# Fitting a minibinder to histidinol-phosphatase

The binder covers a surface made mostly of loops, with aromatic side chains, exposed backbone and scattered charges, on histidinol-phosphatase from unclassified Theionarchaea.

Target sequence, possibly one domain of the protein: MIDYHVHSTYSMDGQSSLHSYVYTAQECNLKEIGFAEHVDLDPYLWGYNFLDFPRYRAALTQLQESTSLPIRCGIEVSYQPHLEGSIKEYISQTECDFVIGSVHEVDRVTMDRTFLQRYNPQEYFKTTENLITSGICDIVGHLEYFKRWGGSYSSLEYKDDICGLLQQMIEHHLVLEINTSGLRHPCQDTYPSLEVITWYKELGGELICLGSDAHHTEDTAFQFSSVIKQLKLKGFKIAANFSKRTLNYVEL

Starting 66-residue binder: MYSIDDWVRLNKEYNERVNAKGEDGLTEDERALLKLMRKMRDDGTGIHDEEAVEIIIARIEEVLAR

Structure prediction before any mutation:
Amino acid sequence: MIDYHVHSTYSMDGQSSLHSYVYTAQECNLKEIGFAEHVDLDPYLWGYNFLDFPRYRAALTQLQESTSLPIRCGIEVSYQPHLEGSIKEYISQTECDFVIGSVHEVDRVTMDRTFLQRYNPQEYFKTTENLITSGICDIVGHLEYFKRWGGSYSSLEYKDDICGLLQQMIEHHLVLEINTSGLRHPCQDTYPSLEVITWYKELGGELICLGSDAHHTEDTAFQFSSVIKQLKLKGFKIAANFSKRTLNYVEL
Amino acid sequence: MYSIDDWVRLNKEYNERVNAKGEDGLTEDERALLKLMRKMRDDGTGIHDEEAVEIIIARIEEVLAR
Repeated sequence: MIDYHVHSTYSMDGQSSLHSYVYTAQECNLKEIGFAEHVDLDPYLWGYNFLDFPRYRAALTQLQESTSLPIRCGIEVSYQPHLEGSIKEYISQTECDFVIGSVHEVDRVTMDRTFLQRYNPQEYFKTTENLITSGICDIVGHLEYFKRWGGSYSSLEYKDDICGLLQQMIEHHLVLEINTSGLRHPCQDTYPSLEVITWYKELGGELICLGSDAHHTEDTAFQFSSVIKQLKLKGFKIAANFSKRTLNYVEL
Repeated sequence: MYSIDDWVRLNKEYNERVNAKGEDGLTEDERALLKLMRKMRDDGTGIHDEEAVEIIIARIEEVLAR
């Protein structure tokens, strides 16, 4: 059991220390933990320029000396097409173990509870396609995140769009994040939905990782046992893990 | 009245101050402001909410002036 999506106080919205996450990971019997601190390069974002990456990296290196639990230094980049060059430059200057690419903004506006009233999901899928083909990330974060606040959205209605993205992810050897935070959000569903995960497997997708999107330790590995059972029933046997941007496999 | 450019400048300066001090080095006022900004982000309040942004910008300016 590995959690690759947790936010410490090195993210603006993180509420728990690196040390408290490592303690919690040991109590939960995690085999590995990956921090995915926010990288927000749009000046209009609340978290713009918040992460001190050298300090973050050094803190993880020091913390690793105190435990045999593998600790990974990752980032979650808020992707927008106009930021692609800046994001690539940022990544080239960091020594990450993995990079999660996430779409939080469409048309330069952070998706909120009114997103589905103002935008068609296809605009999110187009932005996500740009992320997938950009070469920026190792892991595509929380697909279908715009559904967070609930509503009448259906994955089935957009099957062709979604399967197109999944096929491109497979072609580019990207890892699909199975993000459990939606099970504690109004939508009460994983990101992406179990239906989308089934389509991924049917298309020959094998590369997955789990993320809780925890912002405090209480959400570490949130509902992983239940979600892992569902993934095994769909035929998934392995999860991806990373060291210095190098993909490896572990037992699910 | 604050502009978008005021927002970009002041938010960046505040985030840089938080980074320079670290979580344990923040004053009580700096922590209170960070908690408020965190709450607004969690609530989905975006920079397009001009009234909310003006309140936050004024608060950032007060904190940075100390």

All structures and binding effects here are computed predictions, not experimental findings. Each step changes the baseline, the best binder so far. Residues belong to the binder unless marked as the target's.

## Step 1

Problem: Asn19 in helix 1 hydrogen-bonds to target Phe50, Asp43 in helix 2 grazes target Arg113, and loop residue Ile47 rests on target Tyr44. Do Asn19→Gln, Asp43→Glu and Ile47→Leu tighten binding?

Solution: Yes, predicted binding is tighter, and all three are kept. Gln19 retains the bond and reaches target Asp52 and Arg55, Glu43 brushes target Trp149, and Leu47 stays on target Tyr44. Glutamine's reach may help, but its effect is not isolated.

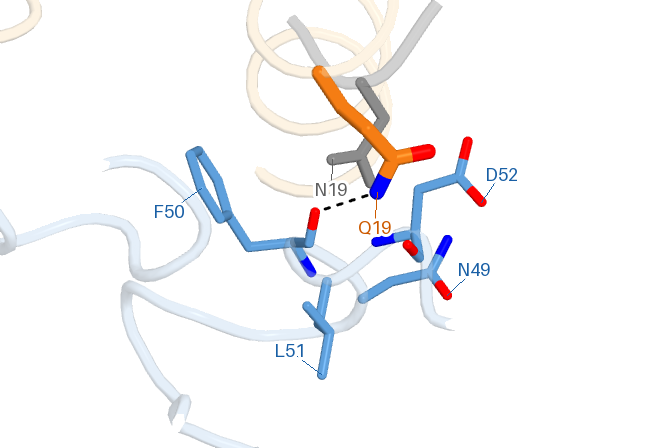
Asn19→Gln, with the old side chain gray, the new one orange, and target Asn49, Phe50, Leu51 and Asp52 blue. The close-ups each come from a single predicted structure, whose polar contacts are dashed; the text counts only contacts that most of the models share.

## Step 2

Problem: Gln19 contacts target Phe50, Asp52 and Arg55, while loop residue Thr45 bonds through its backbone to target Trp46. Do Gln19→Asn and Thr45→Ile make the binder stickier?

Solution: No, it is modelled as about equally sticky, so the baseline stands. Ile45 keeps the backbone bond, and Asn19 contacts only target Arg55. Either glutamine's extra contacts matter little or isoleucine offsets their loss.

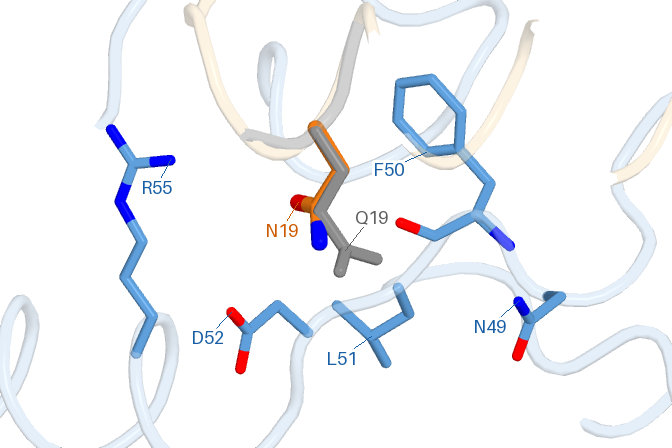
Gln19→Asn beside target Phe50, Asp52 and Arg55.

## Step 3

Problem: Glu43 and loop residue Gly44 lightly touch target Trp149 and Asp112, respectively. Do Glu43→Arg and Gly44→Ala damage the interface?

Solution: Yes, predicted binding suffers, and both are dropped. No reliable pose emerges to explain why, though the turn after helix 2 may need glycine's flexibility.

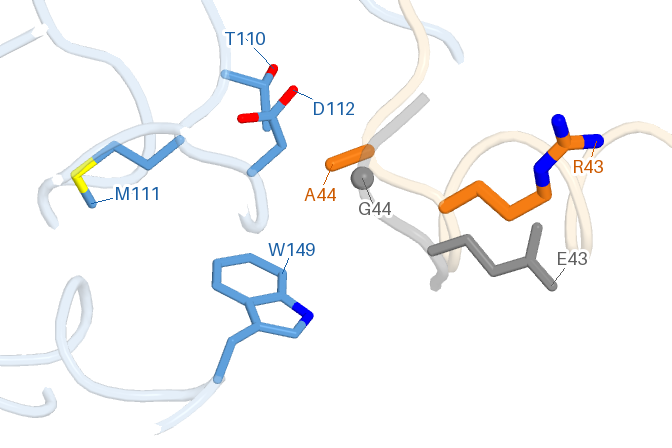
Glu43→Arg and Gly44→Ala near target Asp112 and Trp149.

## Step 4

Problem: Asp42 in helix 2 forms a salt bridge and a backbone hydrogen bond with target Arg148, and Thr45 bonds to target Trp46. Does the variant with Asp42→Gln and Thr45→Ile bind more tightly?

Solution: Yes, it is predicted to, and it becomes the baseline. Both backbone bonds persist while the salt bridge disappears, so the contacts do not explain the gain.

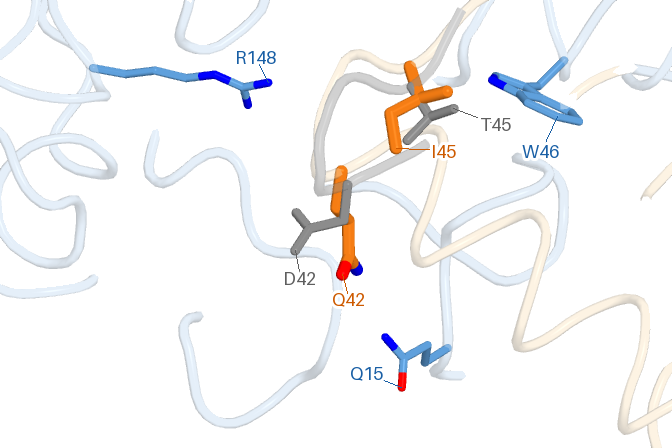
Asp42→Gln and Thr45→Ile with target Gln15, Trp46 and Arg148.

## Step 5

Problem: Arg41 in helix 2 lies against target Met12, His38 and Trp46 and forms salt bridges with target Asp13 and Asp40. Loop residue His48 touches target Val109. Do Arg41→Tyr and His48→Lys make the binder stickier?

Solution: No, it is modelled as far less sticky, and neither is kept. Tyr41 retains much of the packing and hydrogen-bonds to target Asp40, without salt bridges. Lys48 sits near target Arg118, so charge repulsion may contribute.

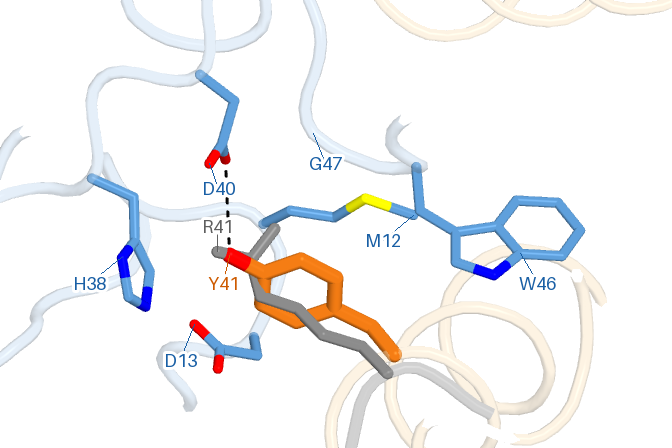
Arg41→Tyr among target Asp13, His38, Asp40 and Trp46.

## Step 6

Problem: Asn15 in helix 1 hydrogen-bonds to the backbone of target Trp46 and Tyr48, and Leu34 in helix 2 grazes target Met12. Do Asn15→Leu and Leu34→Met harm the interface?

Solution: Yes, predicted binding suffers greatly, and the baseline stands. Met34 remains peripheral. Leu15 meets target Met12 and Phe50, but its side chain cannot hydrogen-bond, a likely cost. Asn11 also loses its bond to target Leu45.

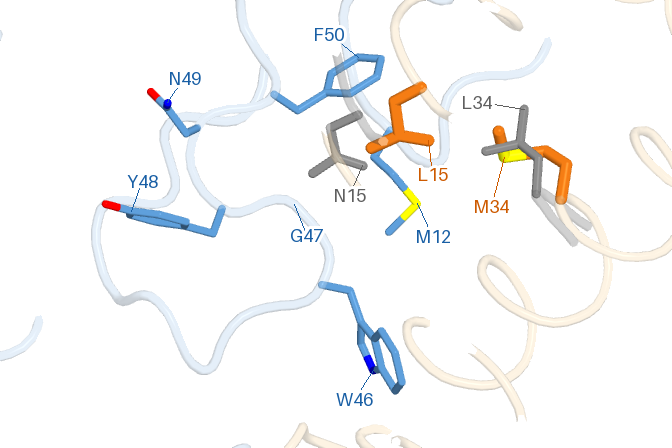
Asn15→Leu and Leu34→Met with target Met12, Trp46, Tyr48 and Phe50.

## Step 7

Problem: Met37 in helix 2 leans on target Trp46, and Arg41 pairs with target Asp13 and Asp40. Do Met37→Lys and Arg41→Tyr give tighter binding than the baseline?

Solution: Yes, computed binding is tighter, and both carry forward. Both new residues pack against target Met12 and Trp46, and Lys37 hydrogen-bonds to the latter's backbone. Lysine's greasy stem and polar tip plausibly suit this spot, and the salt bridges appear dispensable. His48 also gains a bond to target Asp112.

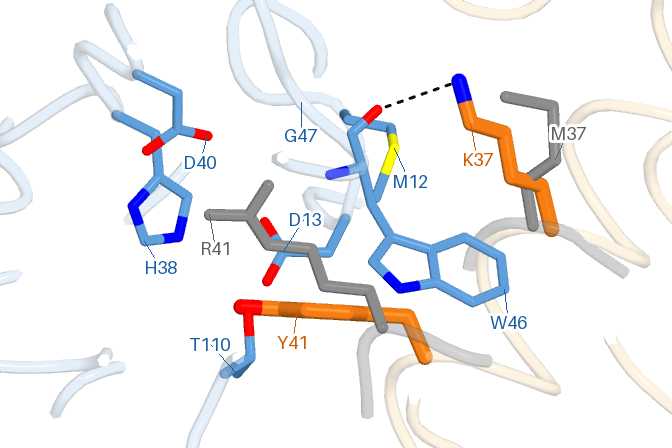
Met37→Lys and Arg41→Tyr beside target Met12, Asp13 and Trp46.

## Step 8

Problem: Ala20 in helix 1 just reaches target Arg55. Does Ala20→Lys make the binder stickier?

Solution: No, it is predicted to be less sticky, so alanine stays. Lys20 finds no lasting partner, and Lys37 slips off target Met12. A positive charge near the target's arginine may be unfavorable.

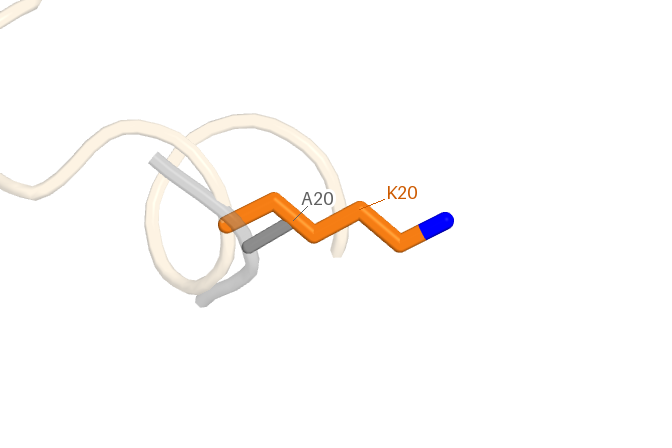
Ala20→Lys, with no target residue close enough to draw.

## Step 9

Problem: Ile4 in helix 1 rests on target Tyr44, and Ile45 now only brushes target Trp46. Do Ile4→Val and Ile45→Val damage the interface?

Solution: Yes, binding is expected to suffer, and both isoleucines stay. Val4 still meets target Tyr44, Val45 packs against and bonds to target Trp46, and Arg38 leaves target Gln15. These contacts give no clear explanation, though valines may bury less surface.

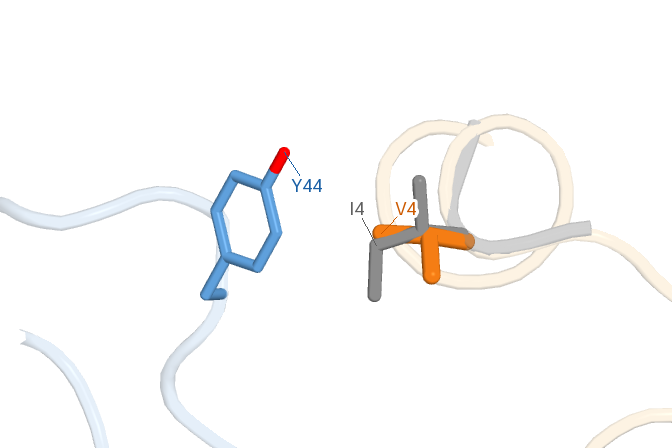
Ile4→Val against target Tyr44.

## Step 10

Problem: Gly44 skims target Asp112, Arg113 and Trp149, while Leu47 sits against target Tyr44. Does the variant with Gly44→His and Leu47→Arg bind more tightly?

Solution: No, predicted binding is far weaker, and both are discarded. The binder cannot be placed with confidence. Crowding the turn or putting charge into a hydrophobic contact could be responsible.

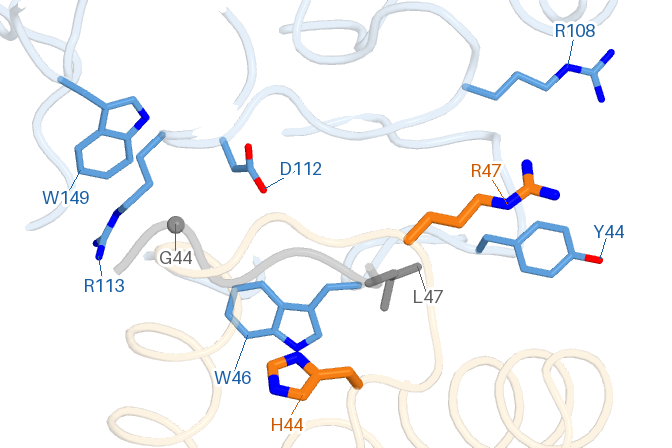
Gly44→His and Leu47→Arg near target Tyr44, Asp112, Arg113 and Trp149.

## Step 11

Problem: Arg38 in helix 2 hydrogen-bonds to the backbone of target Met12 and Gly14 and lies along target Asp13 and Gln15. Does Arg38→Tyr make the binder stickier?

Solution: No, it is modelled as much less sticky, so arginine stays. Tyr38 touches only target Asp13, and Trp7, Lys37 and Tyr41 also lose contacts. The rigid ring may fit this loop poorly and displace its neighbors.

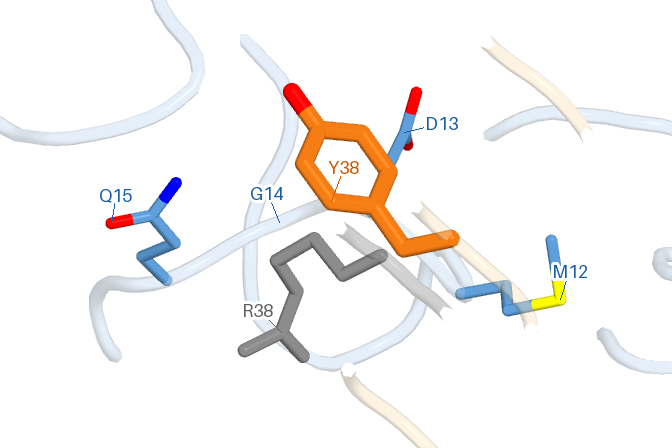
Arg38→Tyr beside target Met12, Asp13, Gly14 and Gln15.

## Step 12

Problem: Asn15 bonds to the backbone of target Trp46 and Tyr48 and touches target Phe50. Does Asn15→Leu alone harm the interface?

Solution: Yes, predicted binding suffers severely, and asparagine stays. No dependable pose results, but this isolated change supports the inference that the amide's hydrogen bonds matter.

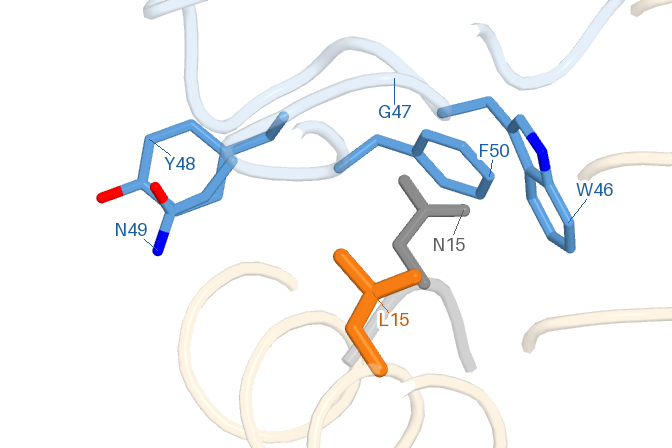
Asn15→Leu near target Trp46, Tyr48 and Phe50.

## Step 13

Problem: Lys12 in helix 1 lies against target Tyr48, whose backbone bonds to Asn15. Do Lys12→His and Asn15→Asp tighten binding?

Solution: No, computed binding is far weaker, and neither is kept. His12 merely grazes target Asn49, while Asp15 touches target Phe50 without the backbone bonds. Aspartate matches asparagine's shape but cannot donate side-chain hydrogen bonds, which probably contributes.

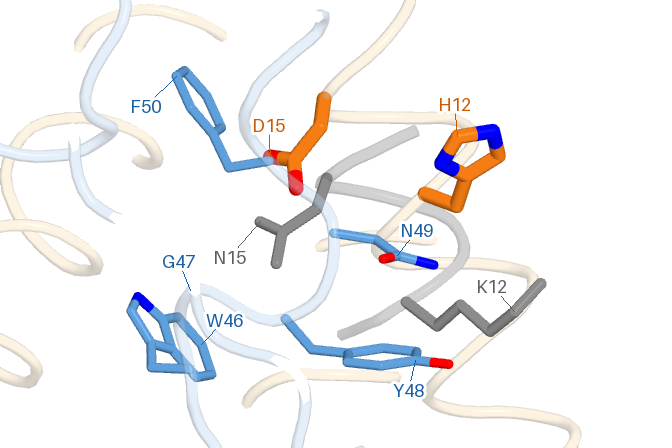
Lys12→His and Asn15→Asp with target Trp46, Tyr48, Asn49 and Phe50.

## Step 14

Problem: In helix 1, Val18 rests on target Phe50, and Lys21 has no stable target contact. Do Val18→Ile and Lys21→Gly make the binder stickier?

Solution: No, it is predicted to be far less sticky, and the baseline stands. Contacts at both positions are unchanged, though Lys37 and Glu43 lose hydrogen bonds. Glycine may loosen the helix, or the larger isoleucine may shift it.

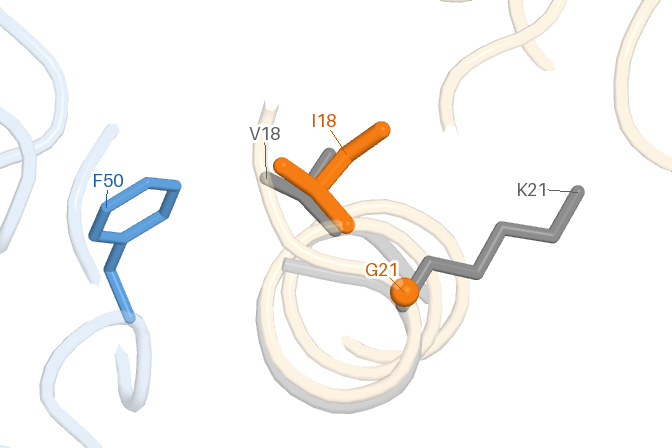
Val18→Ile and Lys21→Gly with target Phe50.

## Step 15

Problem: Loop residue Glu23 makes glancing contact with target Thr9. Does Glu23→Gln damage the interface?

Solution: No, predicted binding benefits, and the change is kept. Gln23 settles against target Thr9, perhaps because a neutral amide is easier to shield from water than a carboxylate. Gln42 regains its backbone bond to target Arg148, while Lys37 leaves target Met12.

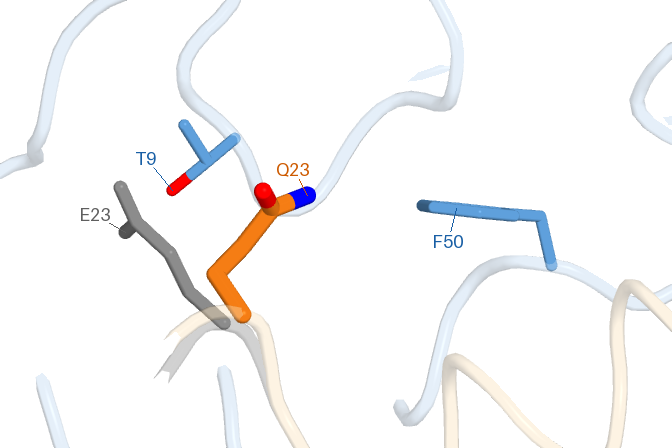
Glu23→Gln near target Thr9 and Phe50.

## Step 16

Problem: Loop residue Gly46 brushes target Asp112, and terminal Arg66 has no steady target partner. Does the variant with Gly46→Ala and Arg66→Gln bind more tightly?

Solution: No, modelled binding is weaker, and both are dropped. Neither new residue holds a target contact, and Trp7, Gln19 and Lys37 lose bonds to the target's backbone. Alanine may distort the loop, though its effect is not isolated.

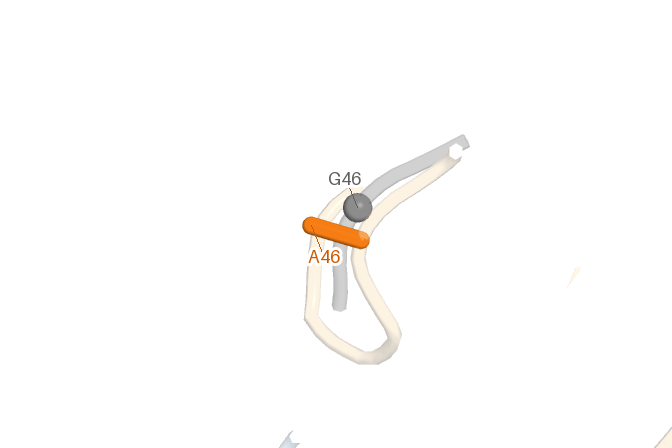
Gly46→Ala, with the old binder laid onto the new pose and no target residue close enough to draw.

## Step 17

Problem: Lys37 hydrogen-bonds to target Trp46, Arg38 to target Met12 and Gly14, and His48 to target Asp112. Do Lys37→Ala, Arg38→Ala and His48→Gln make the binder stickier?

Solution: No, it is predicted to be much less sticky, and none is kept. Ala37 and Ala38 still touch target Trp46 and Asp13, respectively, and Gln48 grazes target Val109. Losing those hydrogen bonds together is the likely cost.

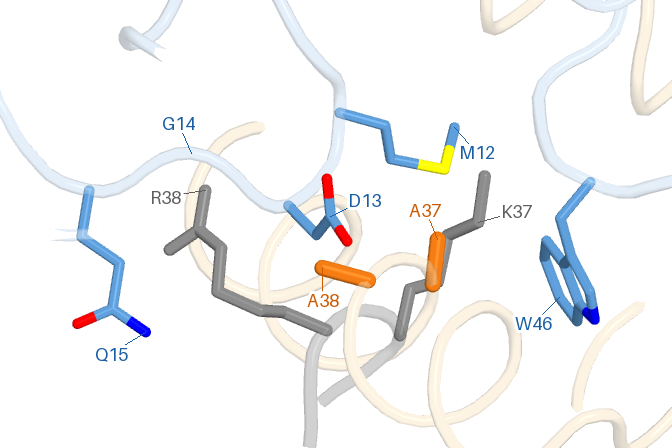
Lys37→Ala and Arg38→Ala beside target Met12, Asp13, Gly14 and Trp46.

## Step 18

Problem: Arg38 bonds to target Met12 and Gly14, and Met40 in helix 2 leans on target Trp46. Do Arg38→Ala and Met40→Leu harm the interface?

Solution: No, binding is expected to hold about level, and the baseline stands. Ala38 retains only target Asp13, and Leu40 stays on target Trp46. Unless leucine compensates, arginine's bonds seem dispensable, suggesting that tyrosine's shape causes the loss in step 11.

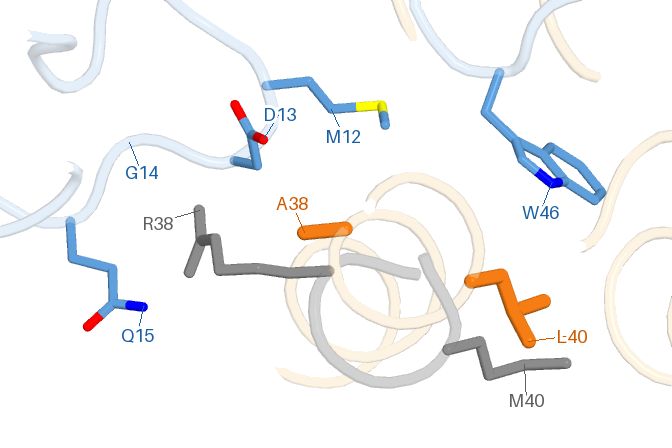
Arg38→Ala and Met40→Leu with target Met12, Asp13, Gly14 and Trp46.

## What the target wants

The best design comes from step 15 and carries Asn19→Gln, Glu23→Gln, Met37→Lys, Arg41→Tyr, Asp42→Gln, Asp43→Glu, Thr45→Ile and Ile47→Leu. It is predicted to bind far better than the start, with a confidently modelled interface.

Final sequence: MYSIDDWVRLNKEYNERVQAKGQDGLTEDERALLKLKRKMYQEGIGLHDEEAVEIIIARIEEVLAR

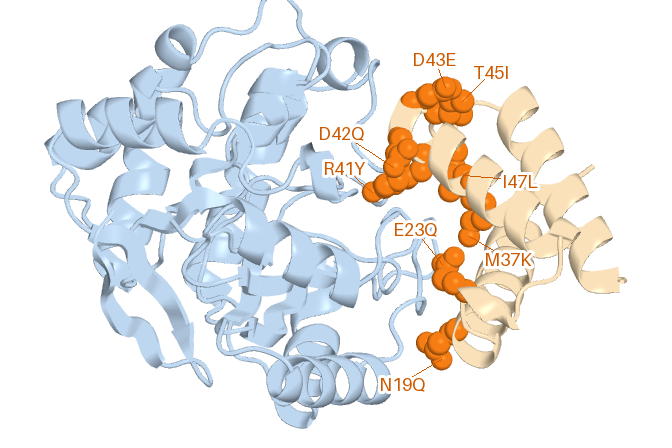
The final complex, with the target pale blue, the binder pale orange and side chains that differ from the start as orange spheres.

The predictions favor hydrophobic cover for the target's aromatic loop: Ile4, Trp7, Val8 and Leu47 on target Tyr44; Trp7, Met40, Tyr41 and Ile56 on target Trp46; and Val18 on target Phe50. They also favor amides that hydrogen-bond to this loop's backbone, most clearly Asn15, alongside Asn11 and Gln19. Neutral Gln23 suits target Thr9, and Lys37 and Tyr41 are favored as a pair.

The predictions argue against leucine at binder position 15, tyrosine at 38 and lysine at 20. With less certainty, because these changes come in combinations, they also discourage aspartate at 15, positive charge at 47 or 48, glycine at 21, and replacing the loop glycines at 44 and 46.